# An antibody Fv against thiamine phosphate synthase

The target, thiamine phosphate synthase from Alcaligenaceae (possibly a single domain of it): PAAWWREADGVHLRAADAAKLTARPELPAGALVGVSAHDNAQIIHARDLNADFAVLGPVLETPSHPGAPTLGWEGFVQGIHDAGIPVFALGGQSTQTVSQALRHGAHGIAGIRGVL

The starting Fv: VH: DVQLQESGPSLVKPSQTLSLTCSVTGDSITRGYWSWIRKFPGNRLEYMGYVNASGRTFYNPSLKSRISITRDTSKNQYYLDLNSVTTEDTATYYCANGFGDYWGQGTLVTVSA VL: DIVLTQSPATLSVTPGNSVSLSCRASQSISESLHWYQQKSHESPRLLIKYASTLESGIPSRFRGRGRGTRFRLSINSVETEDFGMYFCQQSFSLPYTFGGGTKLEIK

Modelled complex:
């Protein structure tokens, strides 16, 4: 997700936008902050911004980006080391991968066009 | 501008504890995470660990339990303690913001009898 | 730990010529590779973040590229101020690790 939530009481930051911040953005009470991340350093930064969760990917290959490098599940596990916040797996996720995601330490899965 | 400056002894005897201070100006150590990195003779760099905004730490497993990173937010300083040093700990020690966005000037610490 | 192997160990060049430095990772690190310059008696200076993003204030003659396990730093028309050590570093997985460095020296 490159955009932030407008209808879901919060904001979702792309990795590049999160990198510009040194603190949690000021938002109405109860608003959530989510952060997209692609490696461990970005996950650690998300925690330091006091984000409520992060989305780490792409974990598996997707039809829309064939041949693009992915983390794989080993890379996902390495990426969430010392995360300290819930991290959702993104990229190639479906109802067939959710158990796999949970076994590798994900809090759940995420999708680009909705949760599968 | 963020500036980092290391201070501490330049000579430490084997088996003692190496203790260094990083003084930070231009930003608060309660934001982001703050690292120690060392460079050995022969140009090998090693990421030692960090302390983050909430005071949580990460330590490189290669240092086992010899390392401790602490901070004093009222002085805007953070610290490195490395226990039971040997001559193999001789290195230039750097403090740094994040994984290496900004670095201090470095301080050479020699471990020698 | 992810091992980064830099080559060559030393690169001699006449100012005005172009060079390319290599960094190879022991596993895919996607684009999580950063380049530093360190001149004698100075601290490391971040040149490029995430394979190809040039840091503010770094001359445009520096260019990074790569993905996965193979990365390169190019310097177009090397200037005398460019001589020194160059290190790569990965931020993909803790502990973050560095390459062994490439020394860029005058031919």
């Amino acid at each position: 997700p490159a955009a932030w939530w407008r209808e879901a009481d919060g904001v979702h930051l792309r990795a590049a936008d999160a990198a510009k911040l040194t603190a949690r953005p000021e938002l109405p009470a109860g608003a959530l902050v989510g952060v997209s991340a692609h490696d461990n350093a970005q996950i650690i930064h998300a925690r330091d911004l006091n984000a409520d969760f992060a989305v780490l990917g792409p974990v598996l290959e997707t039809p829309s980006h064939p041949g693009a490098p992915t983390l794989g599940w080993e890379g996902f596990v390495q990426g969430i080391h010392d995360a300290g916040i819930p991290v959702f797996a993104l990229g190639g996720q479906s109802t067939q991968t959710v158990s796999q995601a949970l076994r590798h330490g994900a809090h759940g899965i995420a999708g680009i066009r909705g949760v599968l | 501008d963020v500036q980092l400056q290391e201070s501490g002894p330049s000579l430490v005897k084997p088996s003692q504890t190496l203790s260094l201070t990083c003084s930070v100006t231009g930003d608060s150590i309660t934001r982001g995470y703050w690292s120690w990195i060392r460079k050995f003779p022969g140009n090998r760099l090693e990421y030692m660990g960090y302390v983050n905004a909430s005071g949580r730490t990460f330590y490189n497993p290669s240092l086992k339990s010899r390392i401790s990173i602490t901070r004093d937010t009222s002085k805007n300083q953070y610290y490195l303690d490395l226990n039971s040093v040997t001559t193999e700990d001789t290195a230039t020690y750097y403090c740094a913001n994040g994984f290496g966005d900004y670095w201090g000037q470095g301080t050479l610490v020699t471990v020698s009898a | 730990d992810i091992v980064l192997t830099q080559s060559p160990a030393t690169l001699s060049v006449t100012p005005g010529n172009s060079v390319s430095l290599s960094c190879r990772a022991s596993q895919s690190i996607s684009e999580s590779l950063h380049w530093y310059q360190q001149k004698s008696h100075e601290s490391p200076r971040l040149l490029i973040k995430y394979a190809s993003t040039l840091e503010s204030g770094i001359p445009s003659r520096f260019r990074g590229r790569g993905r996965g396990t193979r990365f390169r730093l190019s310097i177009n028309s090397v200037e005398t101020e460019d001589f020194g050590m160059y290190f790569c570093q990965q931020s993909f997985s803790l502990p973050y690790t560095f390459g062994g460095g490439t020394k860029l020296e005058i031919k």

## The site

The site centred on a helix running from N40 to L49, with D39 just before it. A second helical stretch supplied G75 and Q78, and loops contributed T22, P69 to L71, H81 and D82. The light chain initially met D39 to Q42 and the region from P69 to Q78, while the heavy chain touched A41, I44 and D82.

Binder residues carry the prefix H: (heavy) or L: (light), target residues carry none, and numbering is sequential along each chain. All structures and binding outcomes were computed, with no affinity measurement behind them. Each mutant was made from, and compared with, the best design so far, called the baseline.

## CDR-L3 and CDR-H1

The first mutant, L:S93L, replaced a CDR-L3 serine that lay against Q78. It was predicted to underperform the baseline by a wide margin. No reliable pose emerged, perhaps because leucine was too bulky or too nonpolar for this spot.

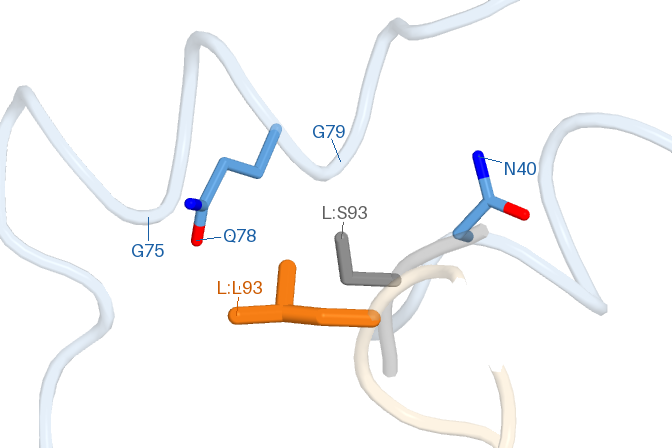
L:S93L near N40, G75, Q78 and G79, with the old side chain gray, the new one orange and target residues blue. Here and below, any dashes link polar atoms that lie close in one sampled model; the text counts only contacts that most of the models share.

H:G32L added a side chain in CDR-H1, where glycine only grazed D48. Versus the baseline, it bound better in the model and was carried forward. The leucine packed against T22, H45, D48 and L49, and H:F99 shifted from A41 to H45. The gain probably came from covering surface that glycine could not reach.

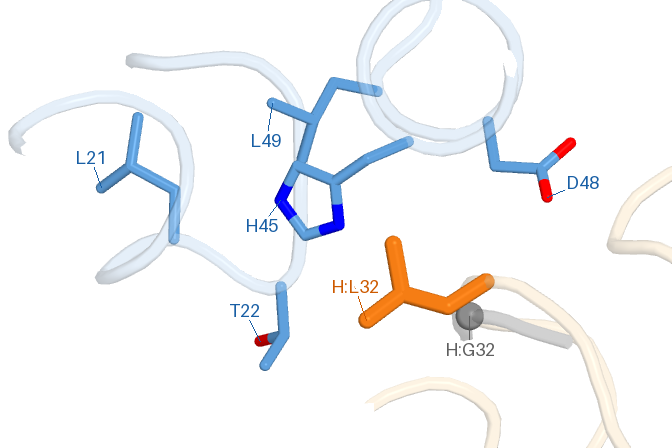
H:G32L with L21, T22, H45, D48 and L49.

## Around D82, A41 and P69

In H:F58W/L:S30N, the original CDR-H2 phenylalanine had brushed H81 and D82, and the CDR-L1 serine had lacked a steady contact. Given both substitutions, the Fv was expected to bind far better, and both were kept. The tryptophan rested on D82, the asparagine lightly touched P69, T70 and L71, and H:F99 left H45. This mutant alone could not show which substitution mattered.

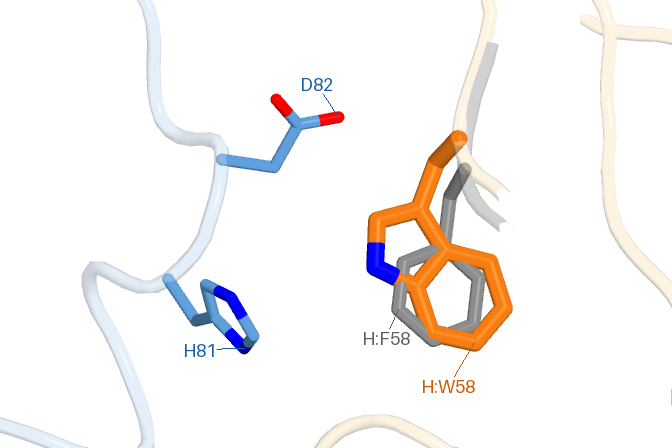
H:F58W with H81 and D82.

L:Y96F removed the hydroxyl of a CDR-L3 tyrosine that hydrogen-bonded to N40 and packed on N40 and A41. Tighter binding was computed, and this became the baseline. The phenylalanine retained only the A41 contact, but L:F92 now reached Q78, and L:S93 hydrogen-bonded to H81 and the Q78 backbone. Giving up one hydrogen bond may have let the loop settle more favorably.

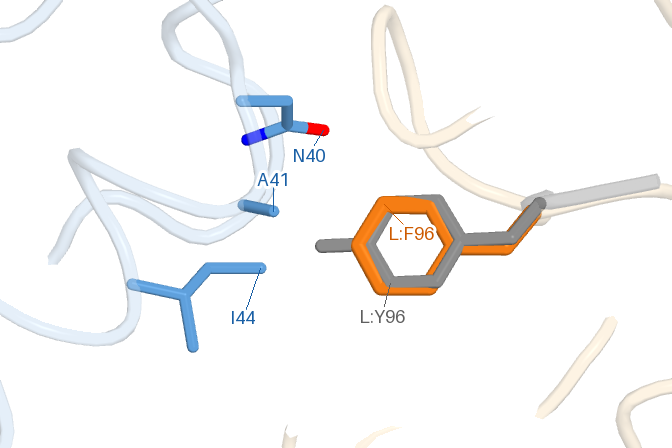
L:Y96F with N40, A41 and I44.

H:R31L/H:W58S changed an arginine that skimmed T22 and the tryptophan lying on D82. For predicted binding, the pair was strongly detrimental. The serine hydrogen-bonded to D82, while the leucine hardly engaged T22 and D48. H:L32 lost D48, H:Y50 and H:N52 stopped packing on R47, and H:R56 approached that like-charged residue. Lost packing was a plausible cause, though neither substitution could be singled out.

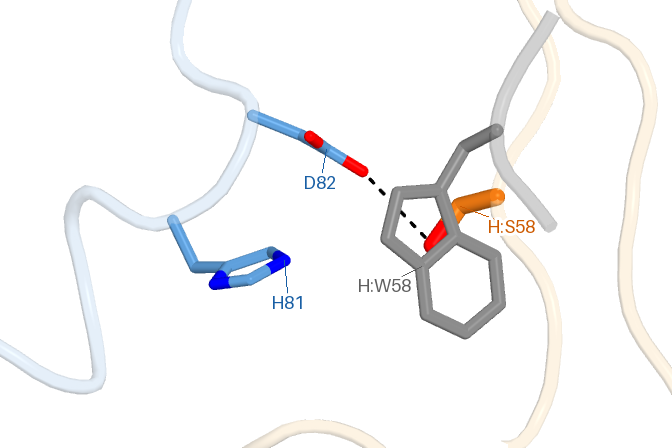
H:W58S with H81 and D82.

L:N30V replaced the asparagine at the edge of P69, T70 and L71. The mutant underperformed the baseline in the prediction. Valine packed on P69, and H:N52 gained a hydrogen bond to D48, so the contacts did not explain the loss. A polar side chain may simply have suited this peripheral position better.

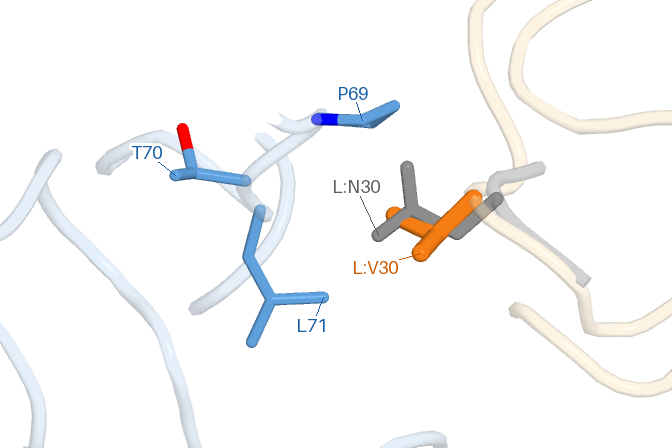
L:N30V with P69, T70 and L71.

## Along the helix from N40 to L49

H:Y33F took the hydroxyl from the CDR-H1 tyrosine covering I44. Versus the baseline, it was predicted to bind worse. The ring stayed on I44, but H:A53 lost D48 as H:N52 bonded to it, and H:R56 drew near R47. The hydroxyl had no evident target partner, so its role may have been to position neighboring residues.

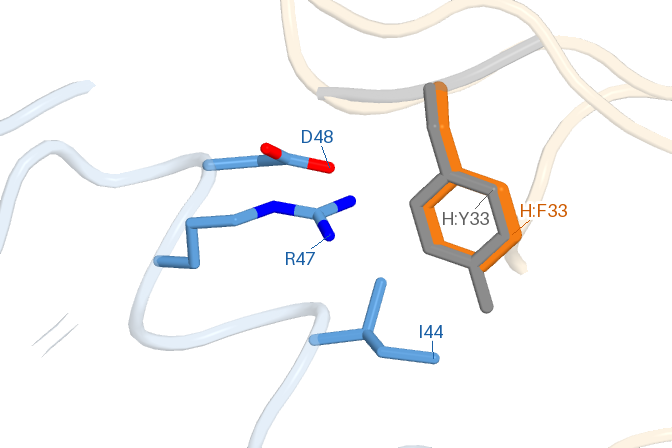
H:Y33F with I44, R47 and D48.

L:F96V exchanged the ring resting on A41 for a short, branched side chain. With it, the Fv was expected to bind far worse, and no dependable complex was obtained. Since both tyrosine and phenylalanine had reached A41, valine was probably too small to fill the space.

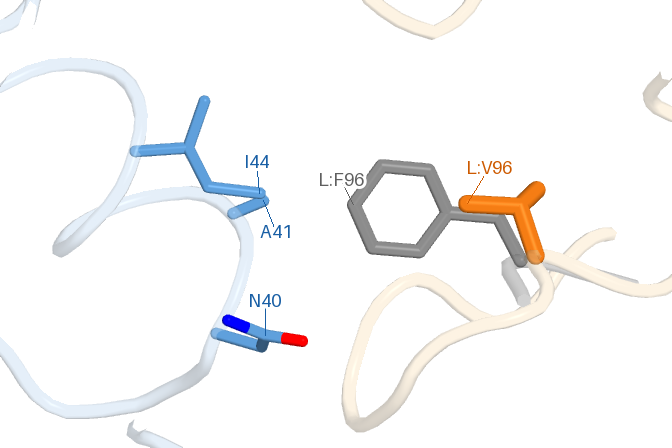
L:F96V laid onto the earlier design's pose, with N40, A41 and I44.

H:N52H altered a CDR-H2 asparagine that packed on R47. The calculation gave much weaker binding. Histidine lay against D48 instead, and H:Y33 gained hydrogen bonds to D48 and the I44 backbone. However, H:L32 lost H45 and D48, H:Y50 stopped packing on R47, and H:R56 neared R47. The larger ring apparently disturbed the surrounding fit.

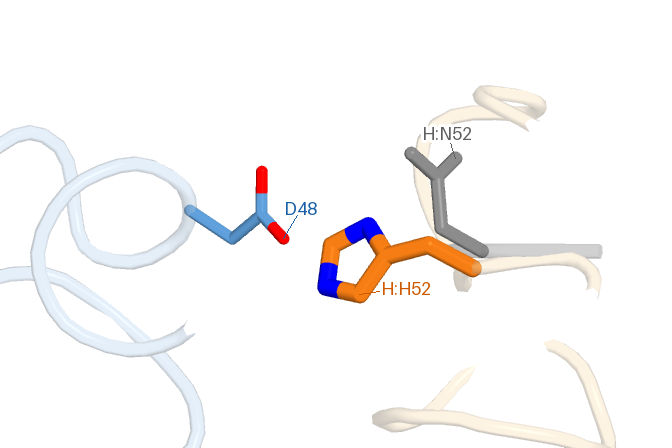
H:N52H with D48, the old binder laid onto the new pose.

H:L32T shortened the leucine spanning T22, H45, D48 and L49. In the model, this was highly detrimental to binding. Threonine held only T22, and H:Y50 and H:N52 lost their grip on R47. New backbone hydrogen bonds from H:Y33 and H:A53 to D48 seemingly could not replace the lost packing.

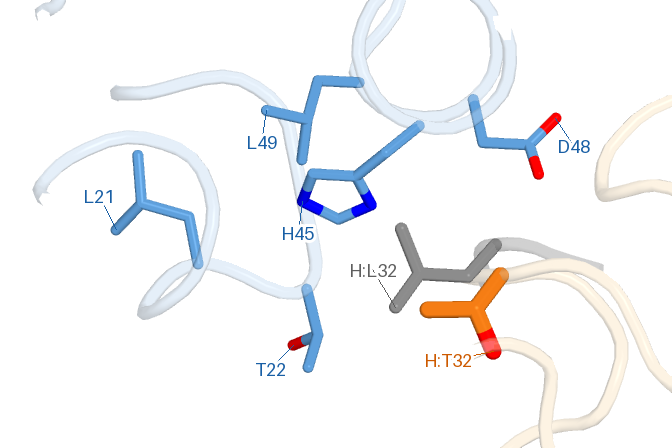
H:L32T with L21, T22, H45, D48 and L49.

L:Y50Q replaced a CDR-L2 tyrosine that both packed on and hydrogen-bonded to D39 and Q42. Its predicted binding fell far below the baseline. Glutamine preserved only a hydrogen bond to D39, and H:L32 slipped off H45 and D48. A polar group without the broad ring was probably insufficient.

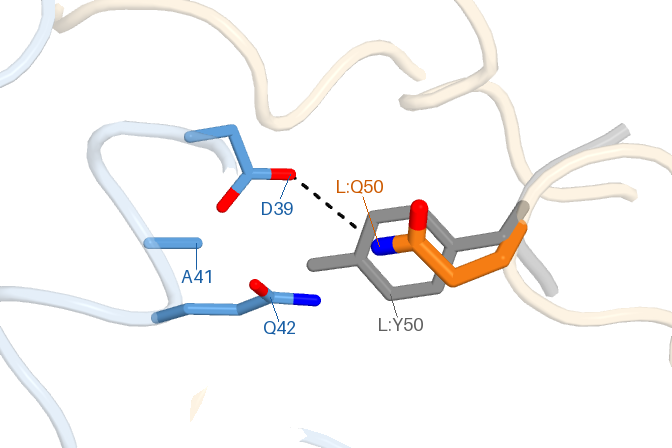
L:Y50Q with D39, A41 and Q42.

## Aromatic positions in both chains

H:W58F restored the original phenylalanine in place of the tryptophan on D82. Versus the baseline, it was modelled to bind about equally well, and the tryptophan stayed. Phenylalanine made only slight contact with D82, while H:N52 moved from R47 to D48. The larger ring therefore seemed dispensable, pointing to L:S30N as the likelier source of the earlier double mutant's gain.

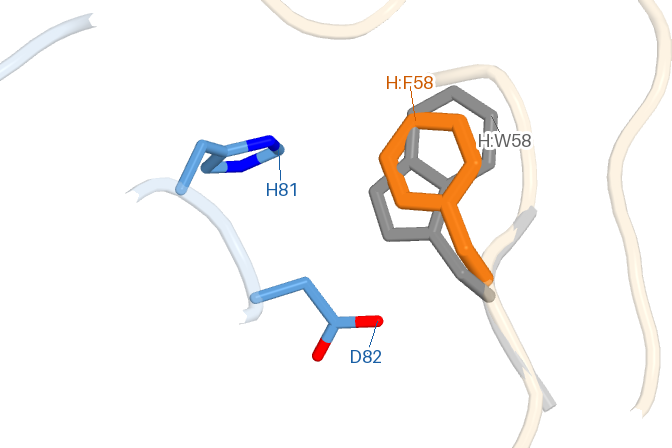
H:W58F with H81 and D82.

H:Y33R put a positive charge in place of the tyrosine on I44. Given this substitution, the Fv was expected to bind worse. Arginine kept the I44 contact and formed a salt bridge with D48, but H:Y50 and H:N52 no longer packed on R47. As with phenylalanine, touching I44 was not enough, and tyrosine may have better supported the adjacent CDR-H2 contacts.

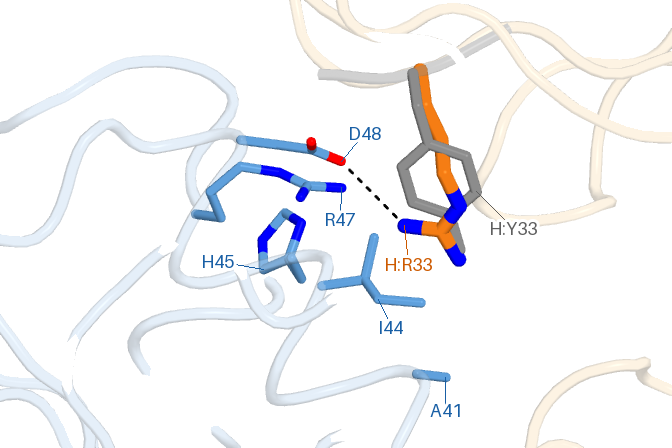
H:Y33R with A41, I44, H45, R47 and D48.

L:Y50H placed a smaller ring where tyrosine engaged D39 and Q42. Much weaker binding was computed. Histidine scarcely reached either residue. Together with the glutamine mutant, this suggested that the position needed tyrosine's combination of length, ring surface and hydroxyl.

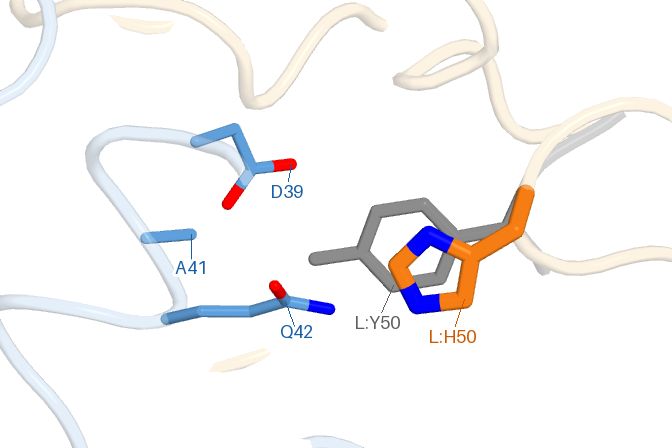
L:Y50H with D39, A41 and Q42.

## CDR-H1, CDR-H2 and CDR-L3

H:L32G removed the side chain lying on T22, H45, D48 and L49. The reversion was severely detrimental to predicted binding. Glycine only grazed T22 and D48, and the packing of H:Y50 and H:N52 on R47 disappeared. Although H:R56 formed a salt bridge with D82, it also approached R47. The result supported leucine's inferred role as an anchor.

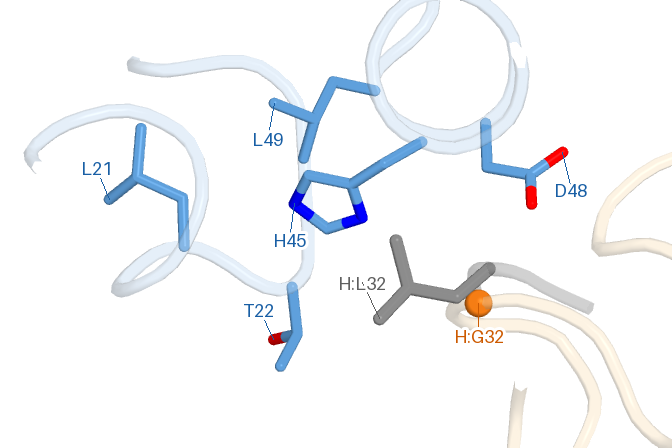
H:L32G with L21, T22, H45, D48 and L49.

H:L32V/H:Y50D changed the same leucine along with a CDR-H2 tyrosine that packed on I44 and R47 and hydrogen-bonded to R47 and D82. The double mutant was predicted to underperform the baseline greatly, and it yielded no trustworthy pose. Both side chains became smaller, and the aspartate may have been repelled by D82.

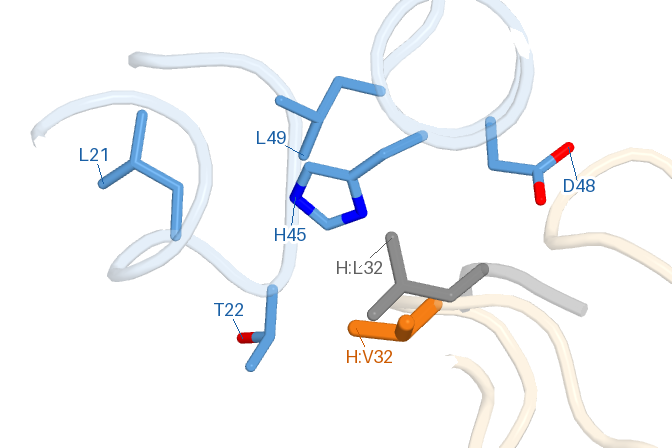
H:L32V with L21, T22, H45, D48 and L49.

H:L32V was then made alone, again replacing the leucine across T22, H45, D48 and L49. Versus the baseline, it bound worse in the model. Like threonine, valine reached only T22, and packing on R47 was lost despite new hydrogen bonds to T22 and D48 from nearby residues. Its milder penalty than threonine's suggested that nonpolar character helped, although length was also needed. The comparison also implied that H:Y50D had added to the double mutant's loss.

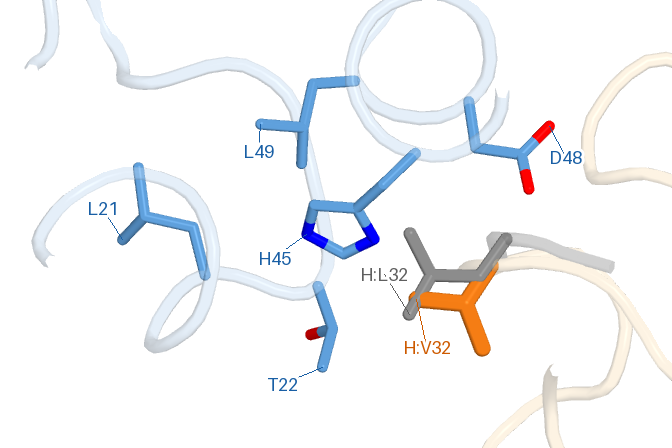
H:L32V with L21, T22, H45, D48 and L49.

L:F92E/L:L94N made two hydrophobic CDR-L3 residues polar. The phenylalanine had packed on L71, G75 and Q78, and the leucine on N40, I44 and H81. Both backbones had hydrogen-bonded to N40, and the leucine's also to H81. With these substitutions, the Fv was expected to bind far worse. No credible pose was found, probably because nonpolar packing was lost, but the two effects could not be separated.

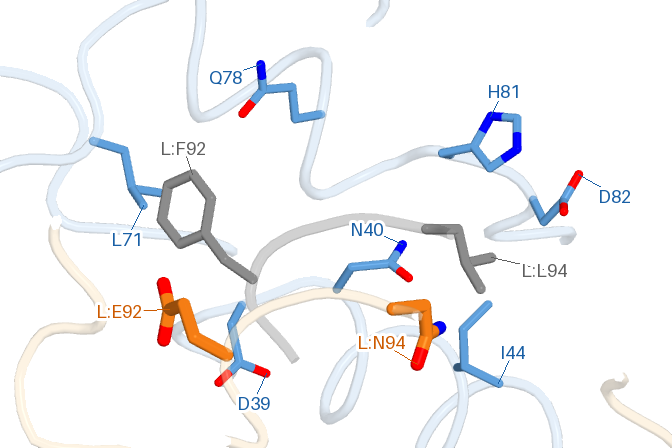
L:F92E/L:L94N with D39, N40, I44, L71, Q78, H81 and D82.

## What the predictions favor at this site

The best design carried H:G32L/H:F58W/L:S30N/L:Y96F. It was predicted to bind far better than the starting Fv, with a confidently modelled interface.

Its sequence: VH: DVQLQESGPSLVKPSQTLSLTCSVTGDSITRLYWSWIRKFPGNRLEYMGYVNASGRTWYNPSLKSRISITRDTSKNQYYLDLNSVTTEDTATYYCANGFGDYWGQGTLVTVSA VL: DIVLTQSPATLSVTPGNSVSLSCRASQSINESLHWYQQKSHESPRLLIKYASTLESGIPSRFRGRGRGTRFRLSINSVETEDFGMYFCQQSFSLPFTFGGGTKLEIK

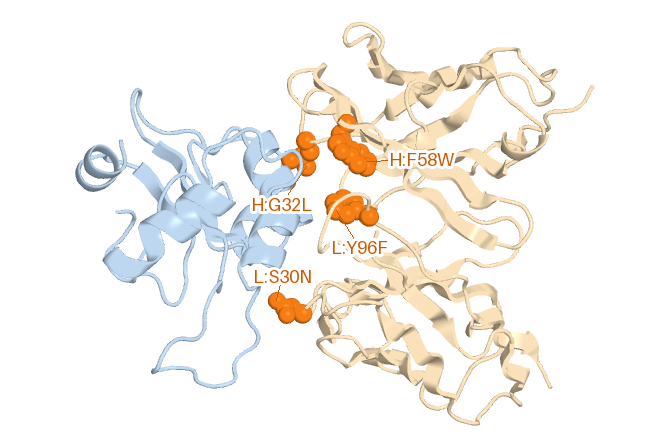
The whole final complex, with the target pale blue, the binder pale orange and side chains that differ from the start as orange spheres.

On the heavy chain, the predictions favored a long hydrophobic side chain, H:L32, across T22, H45, D48 and L49. They also favored tyrosine at H:33 over I44 and the compact H:N52 beside R47. H:Y50, bridging R47 and D82, appeared worth keeping, while either phenylalanine or tryptophan served at H:58.

On the light chain, they favored L:Y50 against D39 and Q42, phenylalanine at L:96 over A41, the small polar L:S93 by Q78 and H81, and asparagine at L:30. Hydrophobic residues at L:92 and L:94 were supported only as a pair.

The changes to avoid were shortening H:L32, L:Y50 or L:F96, enlarging L:S93 or H:N52, and trading established packing for an extra hydrogen bond or salt bridge. New polar contacts to D48 appeared repeatedly without improving predicted binding.